The target is a YacL family protein from the marine bacterium Pseudoalteromonas, and the chain shown may be one domain of it. The binder is a nanobody of 116 residues, a single antibody domain that meets its target through three variable loops, CDR1 to CDR3, and here through part of its framework as well. Both chains are numbered sequentially from the first residue shown, so the binder's numbers follow no antibody scheme.

Target sequence: MEYQFIRDPIAGLKVRISDEQALIARWLNEELDKSEVAELVARCHMMTKGQPAWVRLGNEIRFTLNADEALFEAHALFQEGDDISQYADDALELDDHGLVAGCGFEDFVALLMAWQAFIAGK
Starting binder sequence: EVKLVESGGGLVQPGGSLRLSCAASGSTSGLDTMGWYRQTPGKQRDLVADISRLGVITYGDSVKGRFTISRDNTKNTVYLQMNSLKPEDTAVYYCYGKPKWGLPYWGQGTQVTVSS

A model of the two together, with the target as the first chain:
């Protein structure tokens, strides 16, 4: 996973992630505040194998986390028709892969902790 | 290549119960999550409930405590017990099955009508 943290003077603090995982960037940029990021970091540190997955239903993205992986599913994935415009970004030519993303647990925790440090000013 | 067949819909009075079932056939070895969405005319589909192959359950907020989803992996079948039905539960209920990484497959939909 390739990602870049950006300090935009107008748009503020953002992360950009490669096309196949751009949904993860949208989730970090738009669906979590600082307190939610901190709570999720603490949850990751307490996760053990064999525990049930934890699910967060966000405004546009469902997040599912267990000790093996993180899964991101856009709500538009479950709609009929051409409702892809709800995810209006540079990925307009994507088929169905822009609506599902994910990574291994360790990669997710590393990303999340780096994001936490970035939005805290470090 | 996955076919989903729903059953159990119908007309019921407020406070009543229905049980939906949905059986998957075809290339089912890749399915991870099965469950239901519902749709009223002119609106988007809303999550009712789904359950993963490993038993991870998610309910929509409007049905928590009233509906119960279960799954028989050997029959590739998912069940939805709907109790304490309200007129607001009136909708077409669509079964779905989805691989972890990919698009969902949908059933034909079954009408549930809650009316006095």
């Amino acid at each position: 996973m390739e990602y870049q943290f950006i300090r935009d003077p107008i748009a503020g603090l953002k992360v950009r992630i490669s096309d196949e995982q751009a949904l993860i960037a949208r989730w970090l940029n738009e669906e979590l505040d600082k307190s939610e990021v901190a709570e999720l970091v603490a949850r990751c540190h307490m996760m053990t194998k064999g525990q049930p997955a934890w699910v967060r239903l966000g405004n546009e993205i469902r997040f599912t986390l267990n000790a093996d992986e993180a899964l991101f599913e856009a709500h538009a994935l479950f709609q009929e028709g051409d409702d892809i415009s709800q995810y209006a970004d540079d990925a307009l030519e994507l088929d169905d892969h822009g609506l599902v993303a994910g990574c291994g647990f360790e990669d997710f925790v590393a990303l999340l902790m780096a994001w936490q440090a970035f939005i805290a000013g470090k | 290549e996955v076919k989903l067949v729903e059953s159990g819909g119908g007309l019921v009075q407020p406070g009543g119960s229905l049980r939906l079932s949905c059986a998957a056939s075809g290339s089912t070895s890749g399915l991870d999550t099965m469950g239901w969405y519902r749709q009223t005319p002119g609106k988007q589909r809303d999550l009712v409930a789904d359950i993963s192959r490993l038993g991870v359950i998610t309910y929509g907020d409007s049905v928590k405590g009233r509906f119960t989803i279960s799954r028989d992996n050997t029959k590739n079948t998912v069940y939805l017990q709907m109790n304490s039905l309200k007129p607001e539960d009136t909708a077409v209920y669509y079964c779905y099955g989805k691989p972890k990484w990919g698009l969902p497959y949908w059933g034909q939909g079954t009408q549930v009508t809650v009316s006095s």

The site on the target combines strands, a helix and loops. The strands supply V55, R62, T64, N66, E69, L71, E73, V100, A101 and G102; the helical part supplies L77, F78, Q79, G81 and D82; the loops add A53, L57, L92, D95 and D96. Two features stand out: nonpolar surface, centred on L71, L77 and F78, and a number of acidic side chains around it, with R62 as a basic exception.

The starting binder meets this surface mainly through CDR3. Its Y96 rests on the target's F78, K98 pairs with E73 and lies against L77 and F78, K100 pairs with E69, W101 covers L71, V100, A101 and G102, L103 meets D96, and P104 meets L77. In CDR2, D50 forms a salt bridge with the target's R62, V56 touches A53 and T58 touches L57. From the framework, Y37 and W106 reach F78, Q44 hydrogen-bonds with D83, and R45 pairs with E80 while its backbone hydrogen-bonds to Q79.

Every structure and every effect described here is computed by a structure prediction model, and none has been confirmed by experiment. Each step below alters the best design so far, called the parent.

The first step makes two edits in CDR2, R53→S/T58→V. Computed for R53→S/T58→V: tighter binding to the target. The pair is carried forward into a new parent. Binder residue 53 has no steady contact with the target before or after. At 58, threonine touches the target's L57, while valine touches both V55 and L57. Valine has much the same size as threonine but no hydroxyl, which probably suits these two nonpolar neighbours. The edits came together, so the gain cannot be assigned to either one.

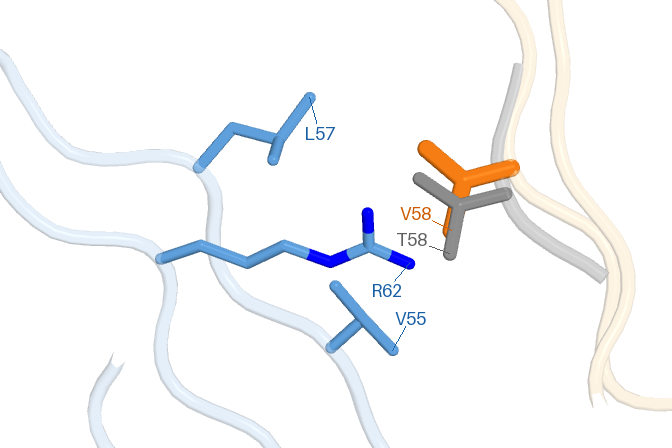
Close-up of T58→V beside the target's V55, L57 and R62, with the old side chain in gray, the new one in orange and the target's residues in blue. Here and below, any dashes link polar atoms that lie close in one sampled model; the text goes by what most predictions agree on, which may be fewer bonds.

The next step pairs a CDR2 edit with one in CDR3, V58→Y/Y96→N. The binder bearing V58→Y/Y96→N is predicted to stick to the target far worse than the parent, which stays as it was. In the parent, V58 lies on the target's V55 and L57, and Y96 lies on F78. The model cannot place the variant reliably, so its new contacts are unknown. One plausible factor is that asparagine, small and polar, offers F78 much less nonpolar surface than tyrosine does. The larger tyrosine at 58 may matter too, and the two effects cannot be separated.

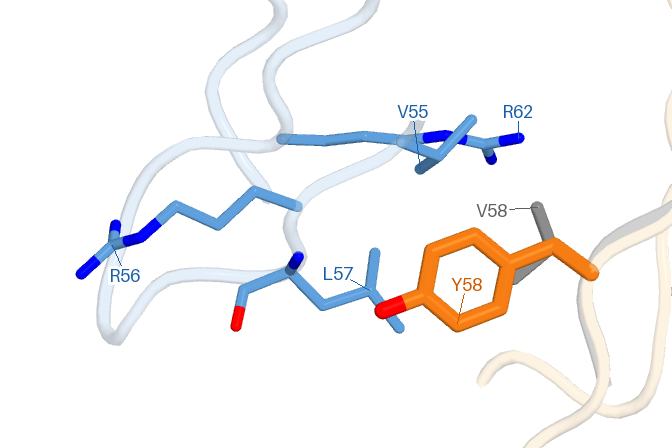
Close-up of V58→Y, laid onto the earlier design's pose, beside the target's V55, R56, L57 and R62.

Step three changes three positions, one in CDR2 and two in CDR3: V58→L/G102→Y/P104→V. Under the V58→L/G102→Y/P104→V variant, interaction with the target is predicted to be strongly disfavoured, and the parent is kept. The parent's V58 sits on the target's V55 and L57, G102 grazes L77 and V100, and P104 rests on L77. None of the replacements can be placed with confidence. The most drastic change in size is at 102, where a bulky tyrosine replaces a residue with no side chain, and it may not fit so close to the target. That remains a guess, because three edits moved at once.

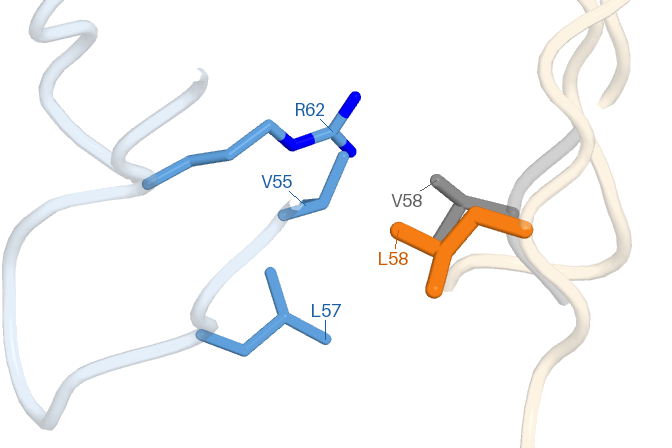
Close-up of V58→L beside the target's V55, L57 and R62.

The fourth step again joins CDR2 to CDR3, with D50→V/Y96→W/P104→R. With D50→V/Y96→W/P104→R applied, binding to the target is presumably reduced by a wide margin, so the parent does not change. Before the edits, the binder's D50 forms a salt bridge with the target's R62, Y96 packs against F78 and P104 against L77. Afterwards the modelled pose is too uncertain to read. Valine carries no charge and cannot pair with R62, which may account for part of the loss. The shares of the tryptophan and the arginine stay open.

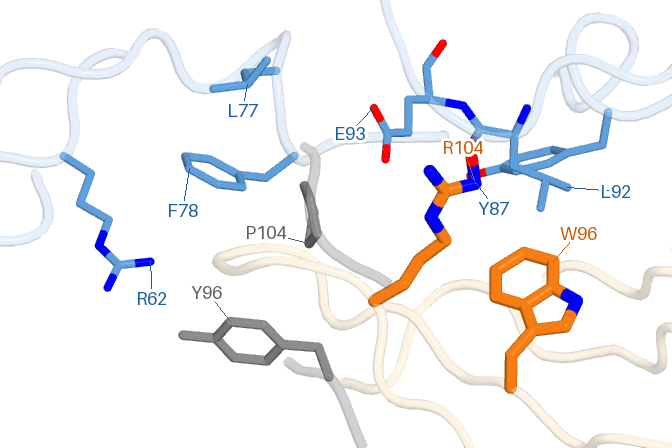
Close-up of P104→R and Y96→W beside the target's R62, L77, F78, Y87, L92 and E93.

Next come D50→W/K98→Y/W101→T, the first in CDR2 and the others in CDR3. Computed for D50→W/K98→Y/W101→T: much weaker binding to the target. The parent stands. Its D50 pairs with the target's R62, its K98 pairs with E73 and lies along L77 and F78, and its W101 covers L71, V100, A101 and G102. The variant has no dependable pose. Two of the edits remove charges that face opposite charges on the target, a likely cost, although threonine also gives up most of the surface that tryptophan offered.

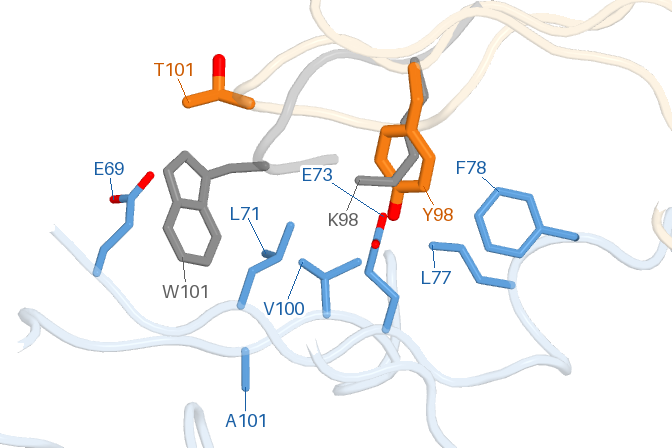
Close-up of K98→Y and W101→T, laid onto the earlier design's pose, beside the target's E69, L71, E73, L77, F78, V100 and A101.

Step six stays within CDR3: Y96→F/K98→V/W101→Y. The binder bearing Y96→F/K98→V/W101→Y is expected to stick to the target far worse than the running best, and nothing is carried forward. The parent contacts are those of Y96 on the target's F78, K98 on E73, L77 and F78, and W101 on the L71 and V100 to G102 surface. No trustworthy arrangement replaces them. Phenylalanine and tyrosine are both aromatic, like the residues they replace, whereas valine removes the positive charge facing E73. That lost charge is a reasonable suspect, but not an isolated one.

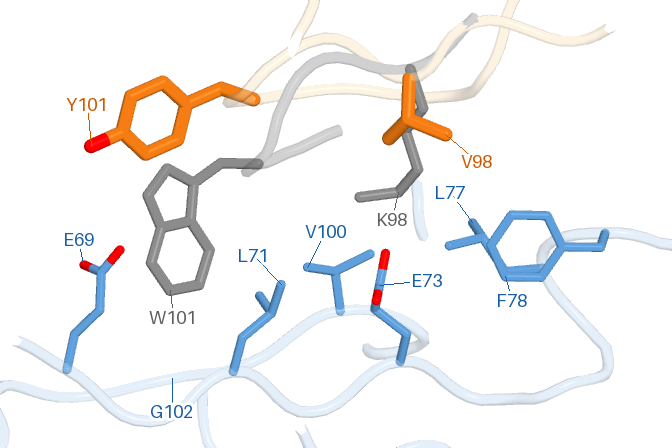
Close-up of W101→Y and K98→V, laid onto the earlier design's pose, beside the target's E69, L71, E73, L77, F78, V100 and G102.

Step seven edits CDR2 and CDR3 together, V56→I/L103→P. Under the V56→I/L103→P variant, interaction with the target is predicted to be disfavoured, plainly though not drastically. The parent is retained. At 56, isoleucine touches the target's A53 just as valine did. At 103, the leucine that rested on the target's L77 and L94 gives way to a proline that only grazes L77. Proline's smaller side chain probably covers less of that nonpolar surface, which fits the loss, although the two edits were not tried apart.

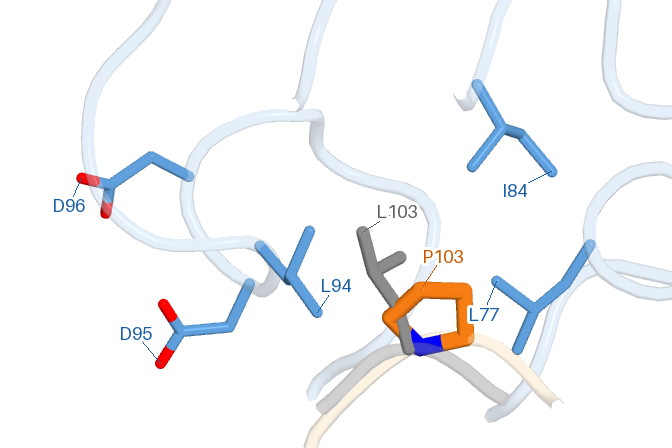
Close-up of L103→P beside the target's L77, I84, L94, D95 and D96.

Step eight combines D50→G in CDR2 with P104→L in CDR3. With D50→G/P104→L applied, binding to the target is presumably much reduced, and the parent remains. The aspartate had paired with the target's R62, and the proline had lain on L77. The model gives no firm placement for the variant. Glycine has no side chain with which to answer R62, so a lost salt bridge is the simplest inference. Leucine is nonpolar, as proline is, but its separate effect is unknown.

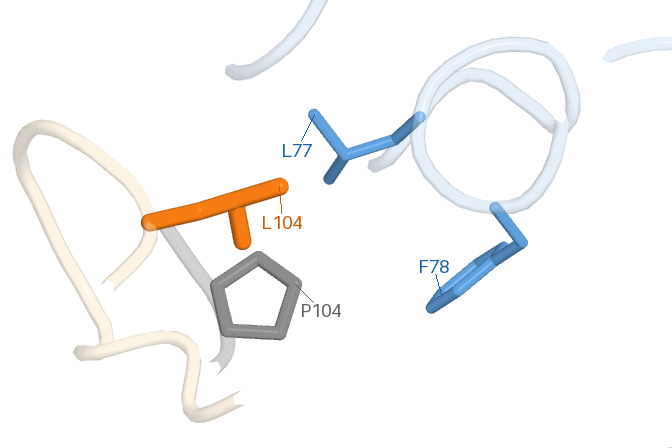
Close-up of P104→L beside the target's L77 and F78.

Step nine makes two CDR2 edits and one in CDR3: L54→N/V56→I/W101→L. Computed for L54→N/V56→I/W101→L: tighter binding to the target. All three edits enter the new parent. Asparagine at 54 lightly touches the target's N66, where leucine had no steady contact. Isoleucine at 56 keeps A53 and adds T64, perhaps because it is slightly larger than valine. At 101 the contacts shrink: tryptophan covered L71, V100, A101 and G102, and leucine keeps A101 alone. That shrinkage does not explain a gain, and the three edits cannot be credited separately.

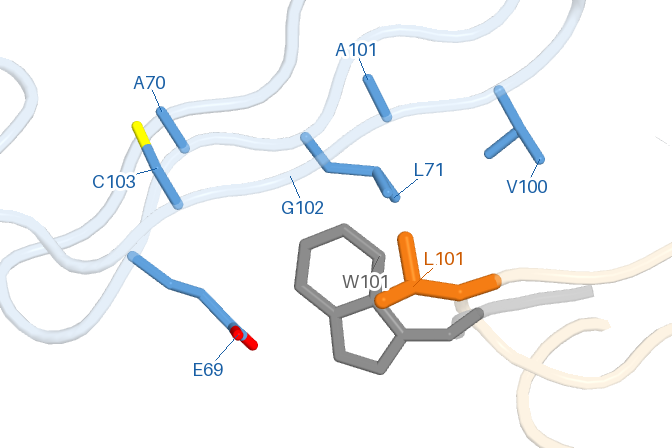
Close-up of W101→L beside the target's E69, A70, L71, V100, A101, G102 and C103.

Step ten places three edits in CDR3, Y96→L/G102→R/L103→I. The binder bearing Y96→L/G102→R/L103→I is predicted to stick to the target far worse than the parent, which is unchanged. There, Y96 lies on the target's F78, G102 brushes L77, D96 and V100, and L103 now rests on D95 and D96. The variant's own contacts cannot be read with confidence. Leucine at 96 is nonpolar but lacks the aromatic ring that faced F78, which may contribute. Arginine in place of glycine is also a large change in size, so the cause stays unsettled.

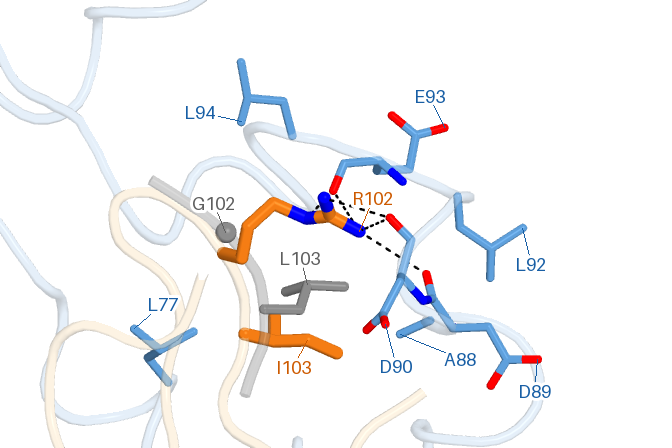
Close-up of L103→I and G102→R beside the target's L77, A88, D89, D90, L92, E93 and L94.

Step eleven returns to CDR2 twice and CDR3 once, with I56→L/V58→W/L103→Y. Under the I56→L/V58→W/L103→Y variant, interaction with the target is expected to be disfavoured, by a plain margin. The parent holds. Leucine at 56 keeps the target's A53 but loses T64. Tryptophan at 58 still touches V55, the same residue valine touched, so its extra bulk brings no new partner. Tyrosine at 103 keeps D96, loses D95 and gains L77 and L99. The loss at 56 may reflect leucine's different branching, but the contacts gained at 103 leave the overall result only partly explained.

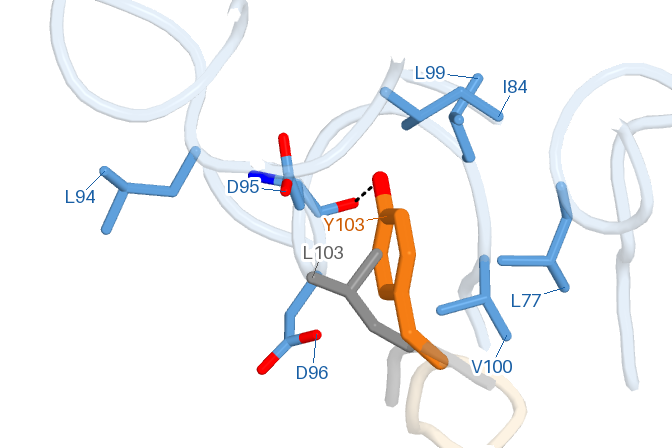
Close-up of L103→Y beside the target's L77, I84, L94, D95, D96, L99 and V100.

Step twelve edits two CDR3 residues, K100→R/P104→L. With K100→R/P104→L applied, binding to the target is presumably reduced sharply, and the parent carries on. Its K100 forms a salt bridge with the target's E69 and also lies on L71, while P104 rests on L77. The variant cannot be placed reliably. Arginine keeps the positive charge, so charge at 100 does not account for the fall. The loss of proline's rigid ring at 104 is one possibility, but the contacts do not settle it.

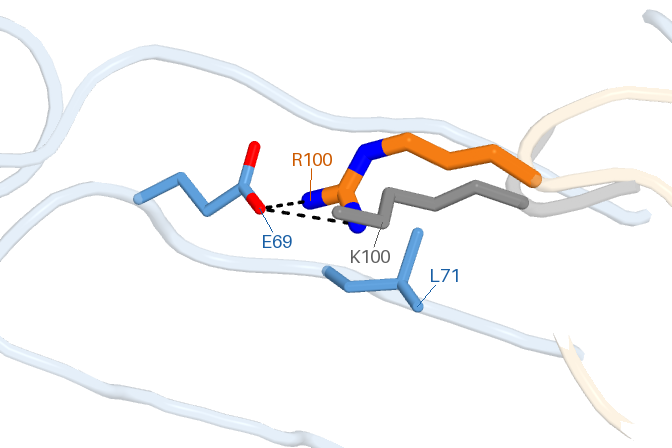
Close-up of K100→R beside the target's E69 and L71.

Step thirteen also works in CDR3, with Y96→R/L103→I. Computed for Y96→R/L103→I: much weaker binding to the target. The parent is kept. In it, Y96 packs on the target's F78, and L103 lies beside D95 and D96. No confident contacts are available for the replacements. Arginine puts a charge where an aromatic ring had faced the nonpolar F78, which is probably unfavourable. Isoleucine is close to leucine in size and character, yet its effect here is untested on its own.

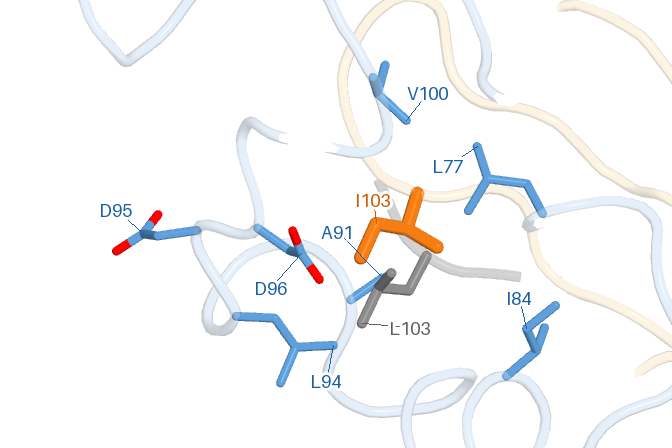
Close-up of L103→I beside the target's L77, I84, A91, L94, D95, D96 and V100.

Step fourteen makes three CDR3 edits, Y96→V/K98→Y/G102→N. The binder bearing Y96→V/K98→Y/G102→N is predicted to stick to the target worse than the running best, so the parent stays. This time the model offers a readable pose, but a different one. Valine at 96 has no steady partner where tyrosine had the target's F78. Tyrosine at 98 lies on W54 and V55 and leaves E73, L77 and F78, which lysine had engaged. Asparagine at 102 hydrogen-bonds to the target's R43 through its backbone. Losing the lysine's charge opposite E73 may help to free the binder from its former placement, though three edits share the result.

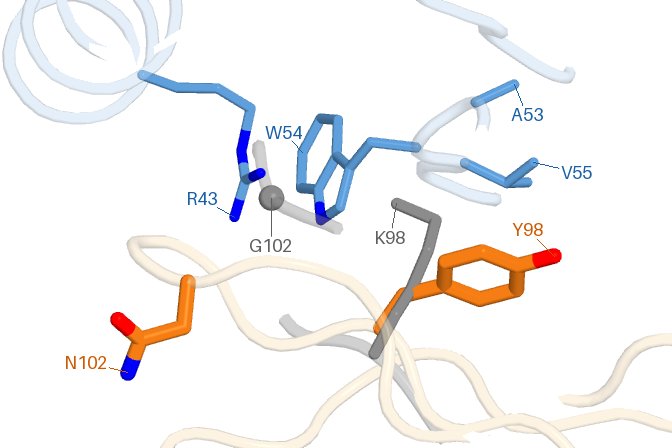
Close-up of K98→Y and G102→N in the new pose, with the old binder laid onto it, beside the target's R43, A53, W54 and V55.

Step fifteen keeps to CDR3 with Y96→K/L101→K/L103→F. Under the Y96→K/L101→K/L103→F variant, interaction with the target is predicted to be strongly disfavoured. The parent is unchanged, with Y96 on the target's F78, L101 on A101 and L103 beside D95 and D96. The altered side chains have no reliable modelled positions. Two of them swap uncharged residues facing nonpolar neighbours for charged lysines, a poor match in general. The phenylalanine's part is unknown.

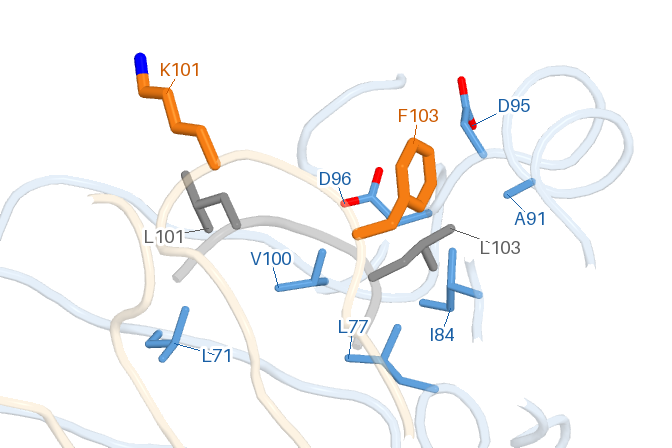
Close-up of L103→F and L101→K, laid onto the earlier design's pose, beside the target's L71, L77, I84, A91, D95, D96 and V100.

Step sixteen edits CDR3 at Y96→M/K100→F/Y105→I. With Y96→M/K100→F/Y105→I applied, binding to the target is presumably far below the parent's, and the parent is retained. Here the pose can be read. Methionine at 96 still lies on the target's F78, and phenylalanine at 100 still touches E69 and L71, but the salt bridge to E69 is gone. Residue 105 has no steady partner either way. Nearby, the binder's P104 gains F78 and L103 loses D95. The missing charge at 100 is the clearest change and a likely contributor, although so large a fall exceeds what these contacts show.

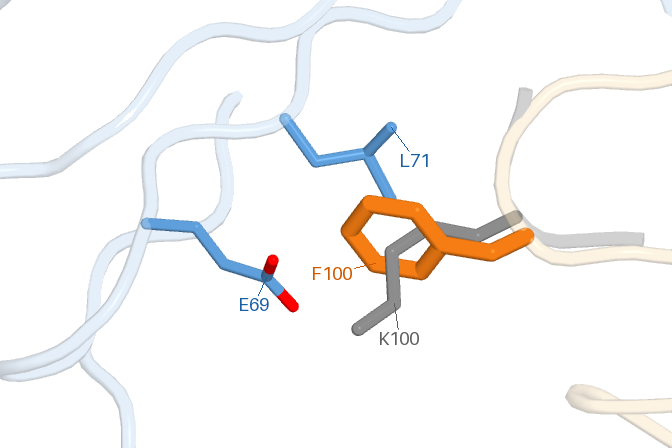
Close-up of K100→F beside the target's E69 and L71.

Step seventeen changes neighbouring CDR3 residues, L103→E/P104→V. Computed for L103→E/P104→V: much weaker binding to the target. The parent remains. Its L103 rests beside the target's D95 and D96, and its P104 on L77. The variant has no settled pose. Glutamate would bring a negative charge towards two aspartates, and like charges repel, so this edit is a natural suspect. The valine at 104 prevents a clean conclusion.

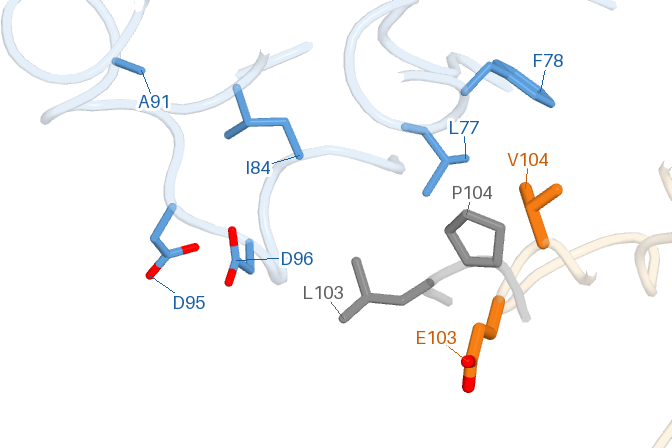
Close-up of P104→V and L103→E beside the target's L77, F78, I84, A91, D95 and D96.

Step eighteen alters three consecutive CDR3 residues, L101→F/G102→K/L103→H. The binder bearing L101→F/G102→K/L103→H is expected to stick to the target far worse than the parent, and none of the edits is kept. Yet its visible contacts look ample. Phenylalanine at 101 touches the target's L71, A101 and G102, where leucine touched A101 alone. Lysine at 102 grazes L77 and D96. Histidine at 103 touches L92 and D96 and hydrogen-bonds to D96 through its backbone, and P104 gains F78. These contacts do not explain the fall. Bulk may strain the loop at 101 or 102, but nothing here shows it directly.

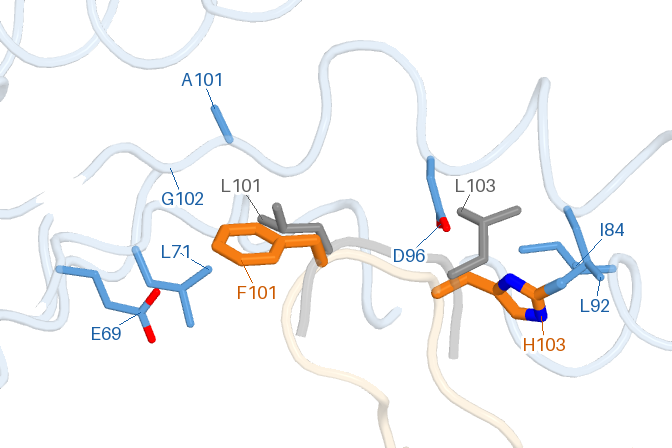
Close-up of L103→H and L101→F beside the target's E69, L71, I84, L92, D96, A101 and G102.

Step nineteen makes two edits in CDR1 and one in CDR3, G30→N/D32→Y/L103→R. Under the G30→N/D32→Y/L103→R variant, interaction with the target is predicted to be favoured, and all three edits are carried forward. Residue 30 has no steady contact before or after. Tyrosine at 32 lightly touches the target's L71, where aspartate had no lasting contact. At 103, arginine keeps the packing on D95 and D96 and adds a salt bridge to D95. A positive charge beside two acids is the likeliest source of the gain, although the CDR1 edits were not tested separately.

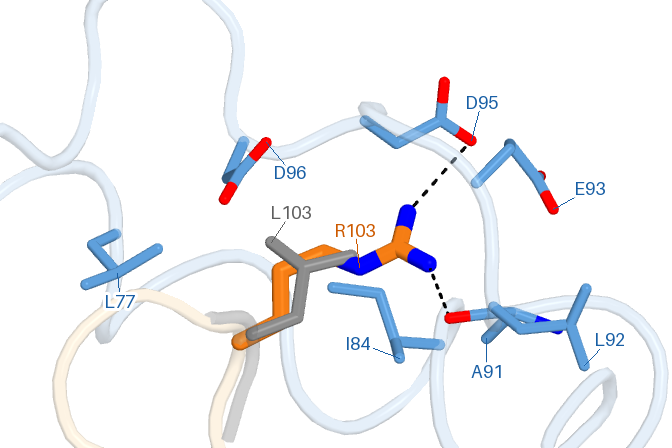
Close-up of L103→R beside the target's L77, I84, A91, L92, E93, D95 and D96.

This last parent is the overall best. It differs from the starting binder by G30→N, D32→Y, R53→S, L54→N, V56→I, T58→V, W101→L and L103→R, and its predicted binding is far better than the start's, with a confidently modelled interface.

Final binder sequence: EVKLVESGGGLVQPGGSLRLSCAASGSTSNLYTMGWYRQTPGKQRDLVADISSNGIIVYGDSVKGRFTISRDNTKNTVYLQMNSLKPEDTAVYYCYGKPKLGRPYWGQGTQVTVSS

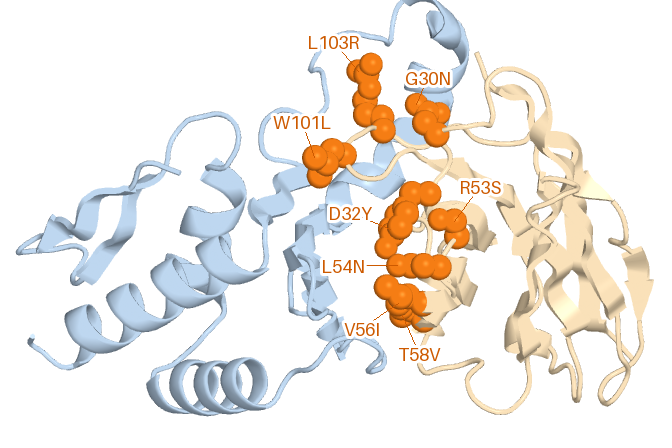
The whole final complex, with the target in pale blue, the binder in pale orange and the side chains that differ from the starting binder shown as orange spheres.

What the predictions favor for this target is a binder that matches its acids with positive charge and its nonpolar patches with well-fitted, mostly uncharged side chains. In CDR3, lysine at 98 faces the target's E73 and lysine at 100 faces E69. Every replacement at these positions accompanied weaker predicted binding, including an arginine at 100 that kept the charge, so charge alone may not be enough. Arginine at 103 suits D95 and D96; the uncharged side chains tried there, the histidine and the acidic glutamate all came with losses, though always alongside other edits.

Tyrosine at 96, against F78, is best kept. Even phenylalanine and tryptophan came with large losses there, so an aromatic ring is not a sufficient description of the need. Proline at 104, on L77 and F78, also looks worth keeping, as does glycine at 102, where side chains of several kinds all accompanied losses. Leucine is the favored choice at 101, but the contacts do not say why.

In CDR2, the predictions favor an acid at 50 to pair with the target's R62, isoleucine at 56 near A53 and T64, and valine at 58 on V55. Larger residues at 58 came with losses. The framework contacts from Y37, Q44, R45 and W106 persist from start to finish and were never varied, so they are sensible to preserve but untested.

What to avoid is removing a charge that already has an opposite partner, placing a negative charge near D95 and D96, or judging a variant by its number of contacts. Most of these lessons come from edits made together, so single changes at 96, 101, 103 and 104 would be the most informative way to sharpen them.